# Fitting a minibinder to the helical surface of Thf1

How can a small protein hold on to a surface where greasy side chains lie among charged ones? Covering a nonpolar patch is generally favorable, but stripping water from a charge is costly unless a partner takes its place. That is the problem posed by a largely helical site on Thf1 from Parasynechococcus marenigrum, the target for our 63-residue minibinder.

The target sequence is: MAERHTIADSKRAFHQAFPHVIAPLYRRIADELLVELHLLSHQATFQANSLFAVGLKTVFERFTQGYRPMEHPAALLSALCSSNGFDDEQLKQAAQHCLQDAEGHSDDAFQSWLKEQSLSDGAHYSRLMAVGLLALLEASSDESDASSLRQRAVKLSVDLGLPAERVEKDLTVFSSNSERMEQAVELMQETLAADRRKKEKRLAEAAESTAG

The starting binder is: MTELQKAVLAFGRKFVERGLAEEFEDDAYLYFEEKGVSPAEVKAVLNSPELKREFAKALREAQ

Predicted starting complex, target first:
């Protein structure tokens, strides 16, 4: 019998490590990352490098905005990683260190720094590496125009040996989904707040009617 | 339409108006759970033919 870790094994390990109900809004990102990490763990040429670590952190944080209870996201990410053989604490520290280093470099210095880091030497491509590259560029740049940053990231991906056409498509999808997620969470929260204000107003008016 | 169907449609229209139609369903579960409506009830409404027809109409009108 092969000792291969199946997706069923990953799901079982995940649910044992995170034995909590996940609200529907966050199930999709949890399911997607569980499968994605599982598949990457079976790619012989995949390396969990700094680009991957930054990208995983960025995607996870963007798509768990507003998560309740607030202490669960850390455990959720830990379970996603450990169920697929990744060390979440090592990845978290690699991402934090890499982002901090990127902030110390801008423009030409950033490009030189990036090439010296050996971030993707022959590794199997993951869309998380593309997101990681974009996040590092955002951390190092005063540029706020998303399209300009995305175009620069695609250009830099060529220097890193990443497949530029895939990077461009993956970043376009990520930017669109990230922006839509943020807007959707905001709208839901605004609607709940408005409902609470209406309820509080009705309760206050009822109390005034019965105050003797 | 039931009162719950009307409420779900009204919630969804807010998302359609903002161009967020694809995100509406995931948020609906969270929003209505906060209001005491079970996910099973919300899922049944989202899958109902009446709601699907009204939501499709709202999408066309938003274009």

Nothing here is measured in a lab: every structure and every outcome is a computed prediction. Each step makes one or more substitutions in the working design, meaning the best binder so far, and is compared with it. We begin with a binder that cannot be placed on the target with confidence.

## The binder's first two helices

What happens to binding if we go with F15Y, L20I and Y31I? The prediction stays just as poor. Helix 1 gains a hydroxyl and helix 2 gains two isoleucines, but neither version has a reliable placement from which to read contacts. We keep the starting sequence.

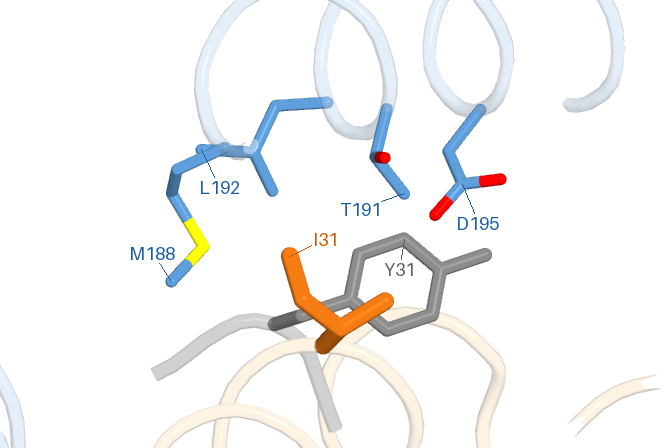
Binder substitution Y31I, with the old side chain in gray, the new one in orange, and target residues M188, T191, L192 and D195 in blue. Only one of the repeated predictions is pictured each time, with dashes for its possible hydrogen bonds; some don't hold up in repeat predictions, and the text doesn't count them.

True or false: would R18M outperform the working design? False, the two are predicted to fare equally poorly. Trading a positive charge on helix 1 for a flexible nonpolar chain leaves the binder's position unresolved, so R18 stays.

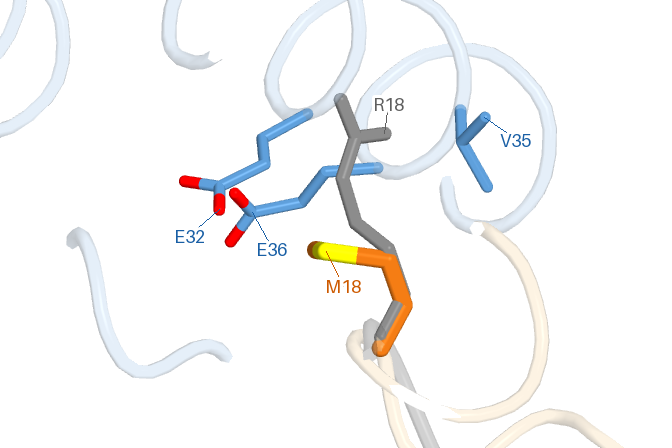
R18M near target E32, V35 and E36, with the old binder laid onto the new pose.

How does E23Q affect affinity? It has no discernible computed effect. Glutamine keeps the length of this helix 2 side chain while removing its charge, and there is still no trustworthy complex. We keep E23.

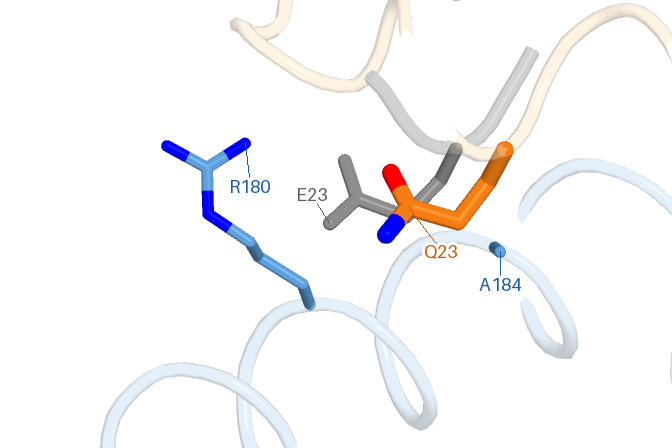
E23Q beside target R180 and A184.

What if we combine E23Q with F15M and D26M? Predicted binding is as poor as before. Removing two negative charges from helix 2 and a ring from helix 1 does not settle the binder, and the starting sequence remains the working design.

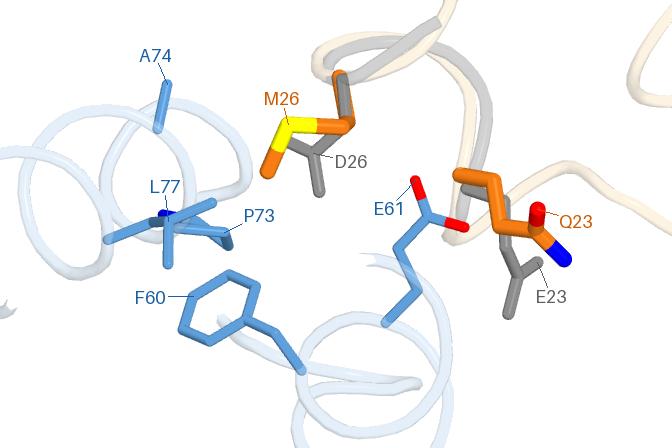
D26M and E23Q near target F60, E61, P73, A74 and L77, with the old binder laid onto the new pose.

## Along the face of helix 2

Is it true that L20H, D27W and Y31K together would beat the working design? Yes, predicted binding improves greatly, and we carry all three forward.

The previously unplaced helix 2 now lies along the target. Binder H20 rests against target R180 and Q183 and hydrogen bonds to both. Binder W27 covers a nonpolar patch made of target L25, M181, A184, V185 and M188. Binder K31 touches target M188 and forms a salt bridge with target D195, which suits lysine's greasy stem and charged tip. Each match makes chemical sense, but this step cannot divide the credit.

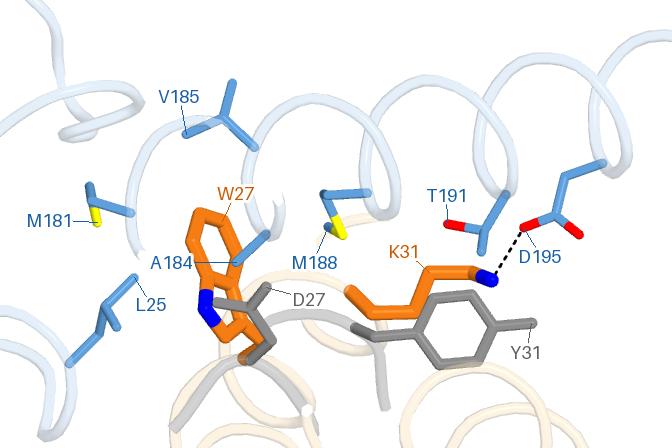
D27W and Y31K with target L25, M181, A184, V185, M188, T191 and D195.

What do E23Q, D26I and E34D do to affinity? Predicted affinity falls sharply, and we discard them. In the working design, binder E23 and E34 form salt bridges with target R180 and R68 respectively, while binder D26 lies against target P24 and L25. The variant has no dependable placement. Neutralizing one acid and shortening another may disrupt those bridges, though the branched isoleucine could also be responsible.

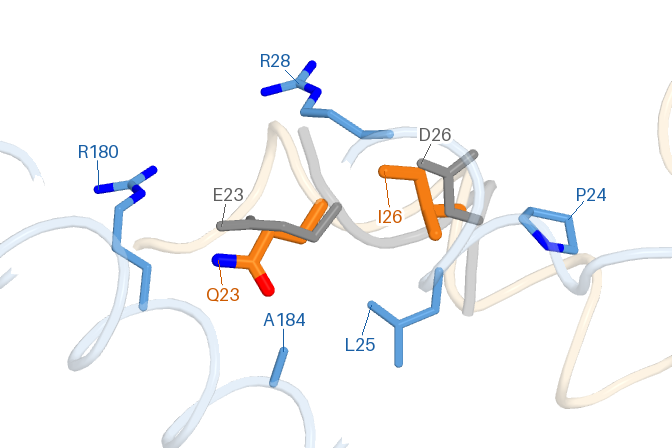
D26I and E23Q with target P24, L25, R28, R180 and A184.

What happens if we make W27D alone? Modelled binding gets much weaker, so W27 stays. Aspartate replaces the ring that covers the target's nonpolar patch, and the complex becomes uncertain again. Binder H20 and K31 are therefore not enough with an aspartate here. A likely reason is that a carboxylate must shed water to approach this patch and finds no compensating partner.

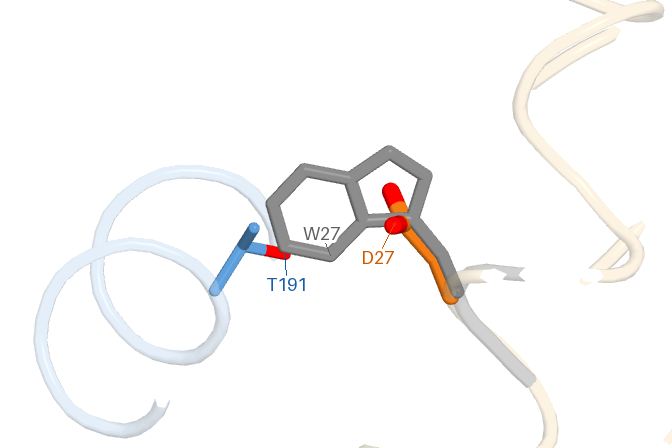
W27D near target T191, with the old binder laid onto the new pose.

Would a variant with L30F, K31I and K35H outperform the working design? No, it is predicted to do far worse, and we drop it. Binder L30 normally nestles against target L25 and Y26, while binder K31 and K35 both pair with target D195. After the substitutions, no convincing arrangement emerges. Losing both positive charges is a plausible cause, as is crowding by the phenylalanine.

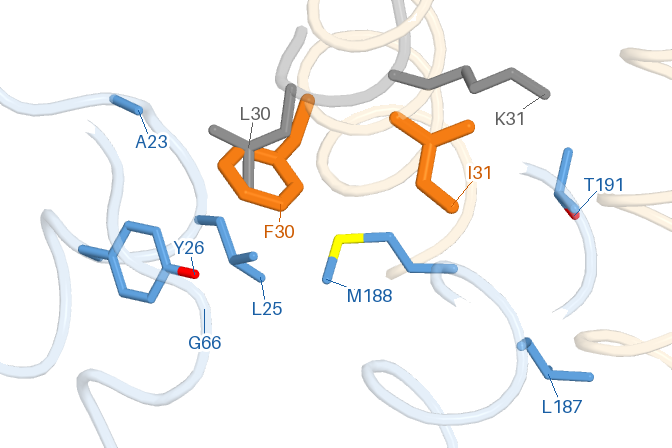
L30F and K31I with target A23, L25, Y26, L187, M188 and T191.

How does affinity respond to H20L with K57R? Computed affinity rises greatly, and both enter the working design.

Leucine gives up histidine's hydrogen bonds to target R180 and Q183, but still lies against both and also reaches target A184. Elsewhere, binder K14, E23 and K31 gain packing against target L187, R180 and T191 respectively, while binder E22 loses its salt bridge to target R180. Binder position 57, on helix 4, has no steady target contact in either form. A better nonpolar fit at position 20 is thus the likelier explanation, although it is not tested alone.

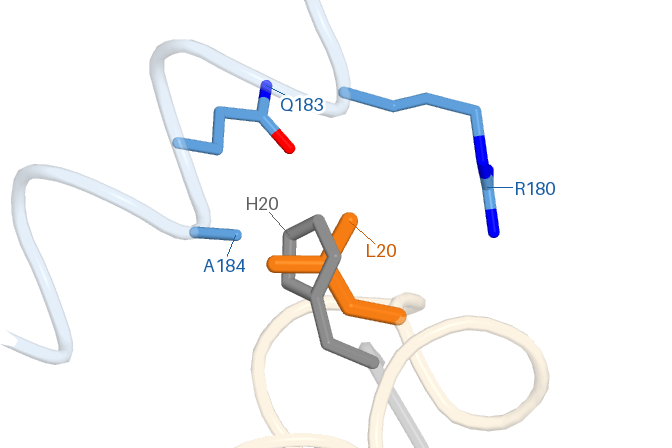
H20L beside target R180, Q183 and A184.

## Around target A184, L187 and M188

What becomes of binding with F15N and W27I? It is predicted to weaken severely, so neither is kept. Binder F15 ordinarily covers target A184 and L187, next to the patch under binder W27. With both rings gone, the binder can no longer be placed reliably. A small polar asparagine seems ill suited to that surface, but isoleucine may contribute too.

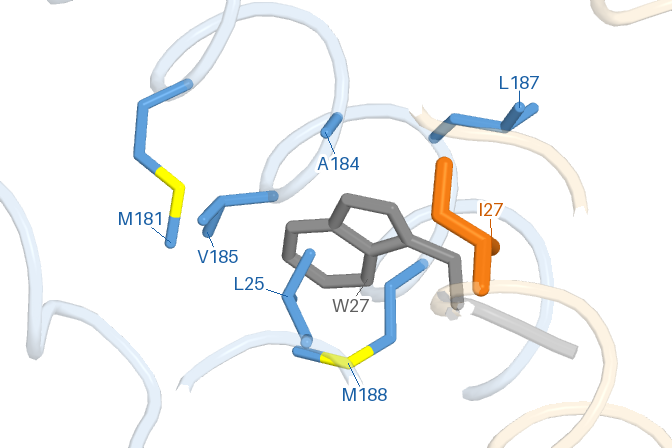
W27I among target L25, M181, A184, V185, L187 and M188.

True or false: would F11Y, L30V and K31Y improve on the working design? False, predicted binding is weaker, and we set them aside.

Binder Y11 keeps phenylalanine's contact with target T191 but loses target M188. The shorter V30 still meets target M188 but touches target L25 in place of Y26, and binder Y29 loses target P24. Binder Y31 adds packing on target L192 and D195, while the salt bridge there becomes a hydrogen bond. Looser packing elsewhere may outweigh what this tyrosine adds, but the three effects are entangled.

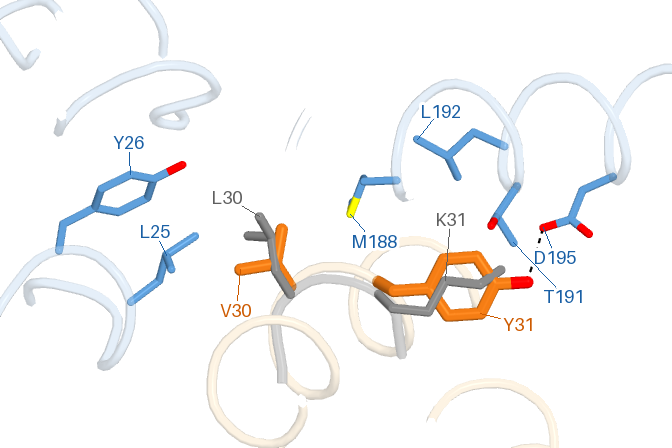
K31Y and L30V with target L25, Y26, M188, T191, L192 and D195.

What is the effect of W27T on affinity? Predicted affinity increases, and T27 joins the working design.

Of the broad patch that tryptophan covers, threonine touches only target M188. However, binder K14 now packs against target T191, binder K31 hydrogen bonds to that same residue, and binder E23 reaches target A184 as binder L20 leaves it. Perhaps the smaller side chain lets its neighbors settle more favorably. Since aspartate is also small, its poor showing here probably reflects charge more than size.

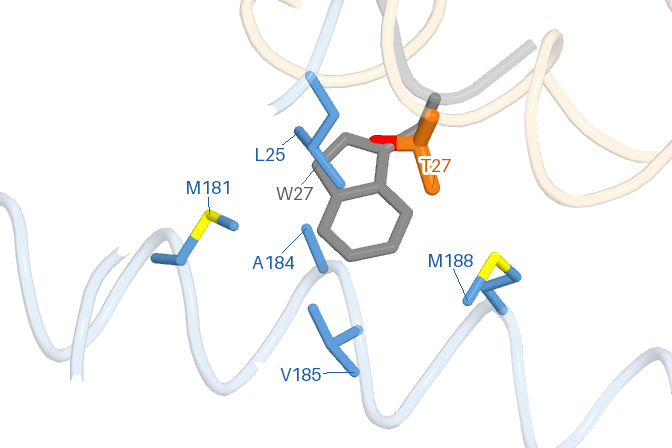
W27T with target L25, M181, A184, V185 and M188.

## Toward the ends of helix 2

What happens to binding with K35Y? Very little, as the prediction is roughly unchanged, and we keep K35. Both side chains lean on target L192. Tyrosine replaces the salt bridge to target D195 with packing and a hydrogen bond, apparently an even trade.

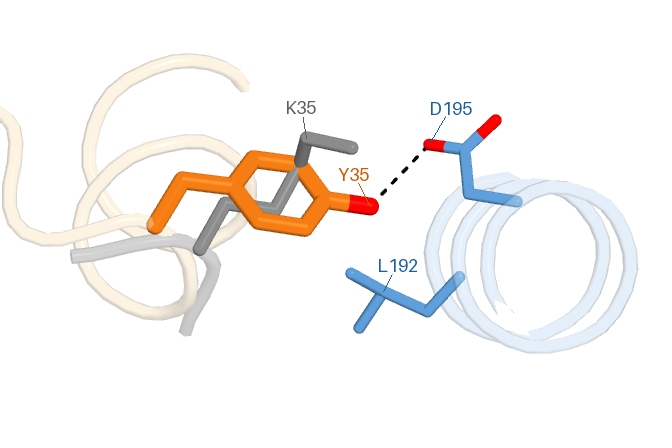
K35Y beside target L192 and D195.

Would E23Y with K35N come out ahead of the working design? No, the two are predicted to tie, and we adopt neither substitution.

Binder Y23 loses the salt bridge to target R180 but packs against target R180, M181 and A184, while binder E22 takes over the charge pairing. Binder N35 leaves target L192 and meets target D195 with a hydrogen bond instead of a salt bridge. Binder T27 shifts from target M188 to L25, and the newly gained contacts with target T191 disappear. Gains and losses seem to cancel.

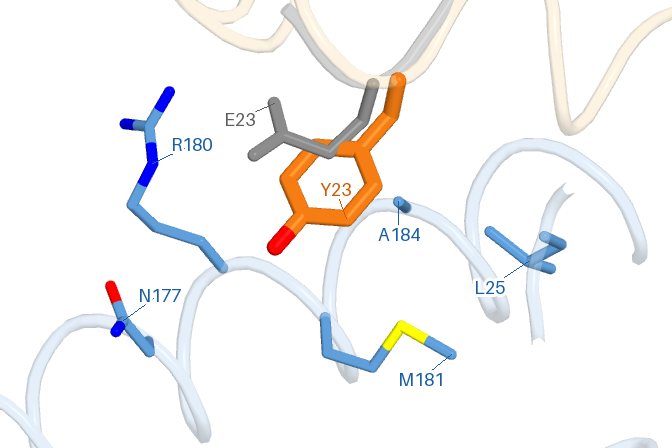
E23Y with target L25, N177, R180, M181 and A184.

## Helix 1 and its neighbors on helix 2

How do K14M, A21Y and L30I affect affinity? Modelled affinity decreases, so the working design stands.

Binder M14 retains lysine's contact with target T191 but loses target L187. Position 21 only grazes target R180 either way, and I30 meets the same target residues as leucine. Elsewhere, binder R18 loses its salt bridge to target E190, and binder E23 and K31 lose packing on target A184 and M188 respectively. These scattered losses suggest a shifted interface without identifying which substitution shifts it.

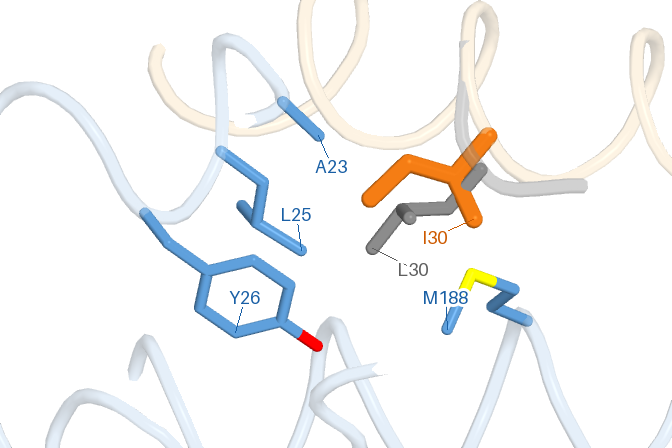
L30I with target A23, L25, Y26 and M188.

What if we go with K14Y and F15I? Binding is expected to be much weaker, and both are discarded. Binder K14 and F15 share target L187, with K14 also reaching target T191 and F15 target A184. The variant has no credible placement. A bulky ring beside a shorter, branched side chain may spoil that fit, though either change could be the cause.

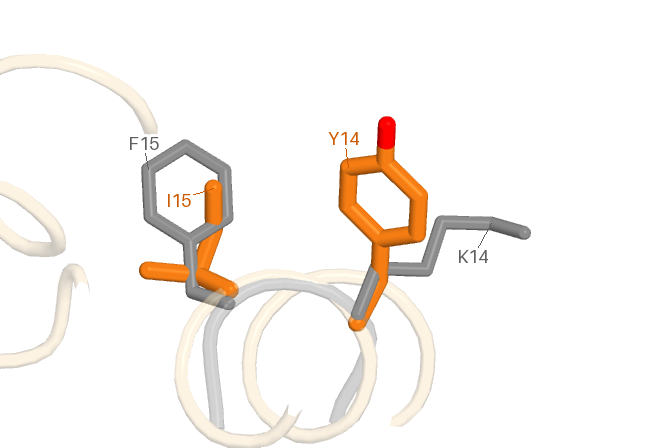
F15I and K14Y, with the old binder laid onto the new pose and no target residue near enough to draw.

True or false: would R18N with K31Y outperform the working design? False, their predicted binding is about equal, and neither is carried forward.

Binder N18 still touches target L187 but lacks arginine's salt bridge to target E190. Binder Y31 lies across target M188, T191 and L192, and swaps the salt bridge to target D195 for a hydrogen bond. Neither bridge appears indispensable in this combination. The tie also hints that F11Y or L30V contributes to the earlier decline seen alongside K31Y, although the background differs.

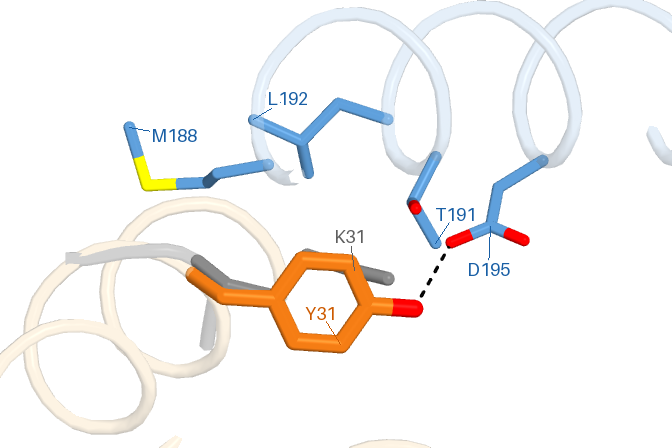
K31Y with target M188, T191, L192 and D195.

## The whole interface

The best design overall is the one produced by the W27T step. It differs from the start by D27T, Y31K and K57R, has a confidently modelled interface, and is predicted to bind far better.

Its sequence is: MTELQKAVLAFGRKFVERGLAEEFEDTAYLKFEEKGVSPAEVKAVLNSPELKREFARALREAQ

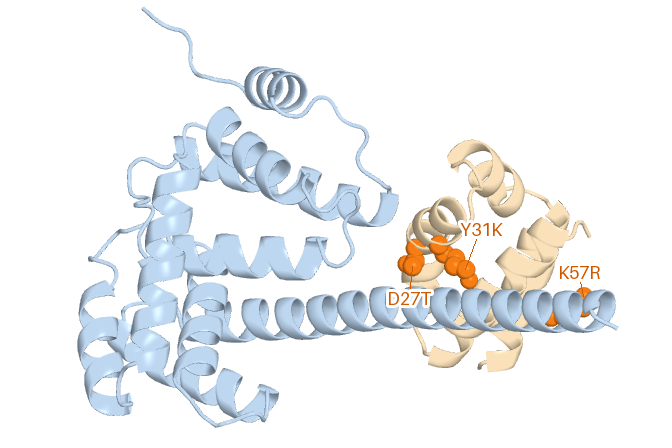
The final complex, with the target in pale blue, the binder in pale orange, and side chains that differ from the start as orange spheres.

What does Thf1 want from a binder? The predictions favor two helices that cover its nonpolar surface. On helix 1, aromatic F11 meets target M188 and T191, aromatic F15 meets target A184 and L187, and the long chains of K14 and R18 also lie on target L187. On helix 2, nonpolar L20 sits by target R180 and Q183, while L30 spans target A23, L25, Y26 and M188. Position 27 has the clearest evidence: small, neutral threonine is favored over tryptophan, and tryptophan strongly over aspartate.

Around this center, the favored design pairs binder E23 with target R180, binder R18 with target E190, and binder K31 and K35 with target D195. These positions look more forgiving, since tyrosine or asparagine can stand in within some combinations, though without predicted gain.

Above all, the predictions argue against aspartate at binder position 27. More tentatively, because these substitutions come in groups, they discourage replacing binder K14, F15 or L30, removing both lysines facing target D195, or altering several helix 2 acids at once.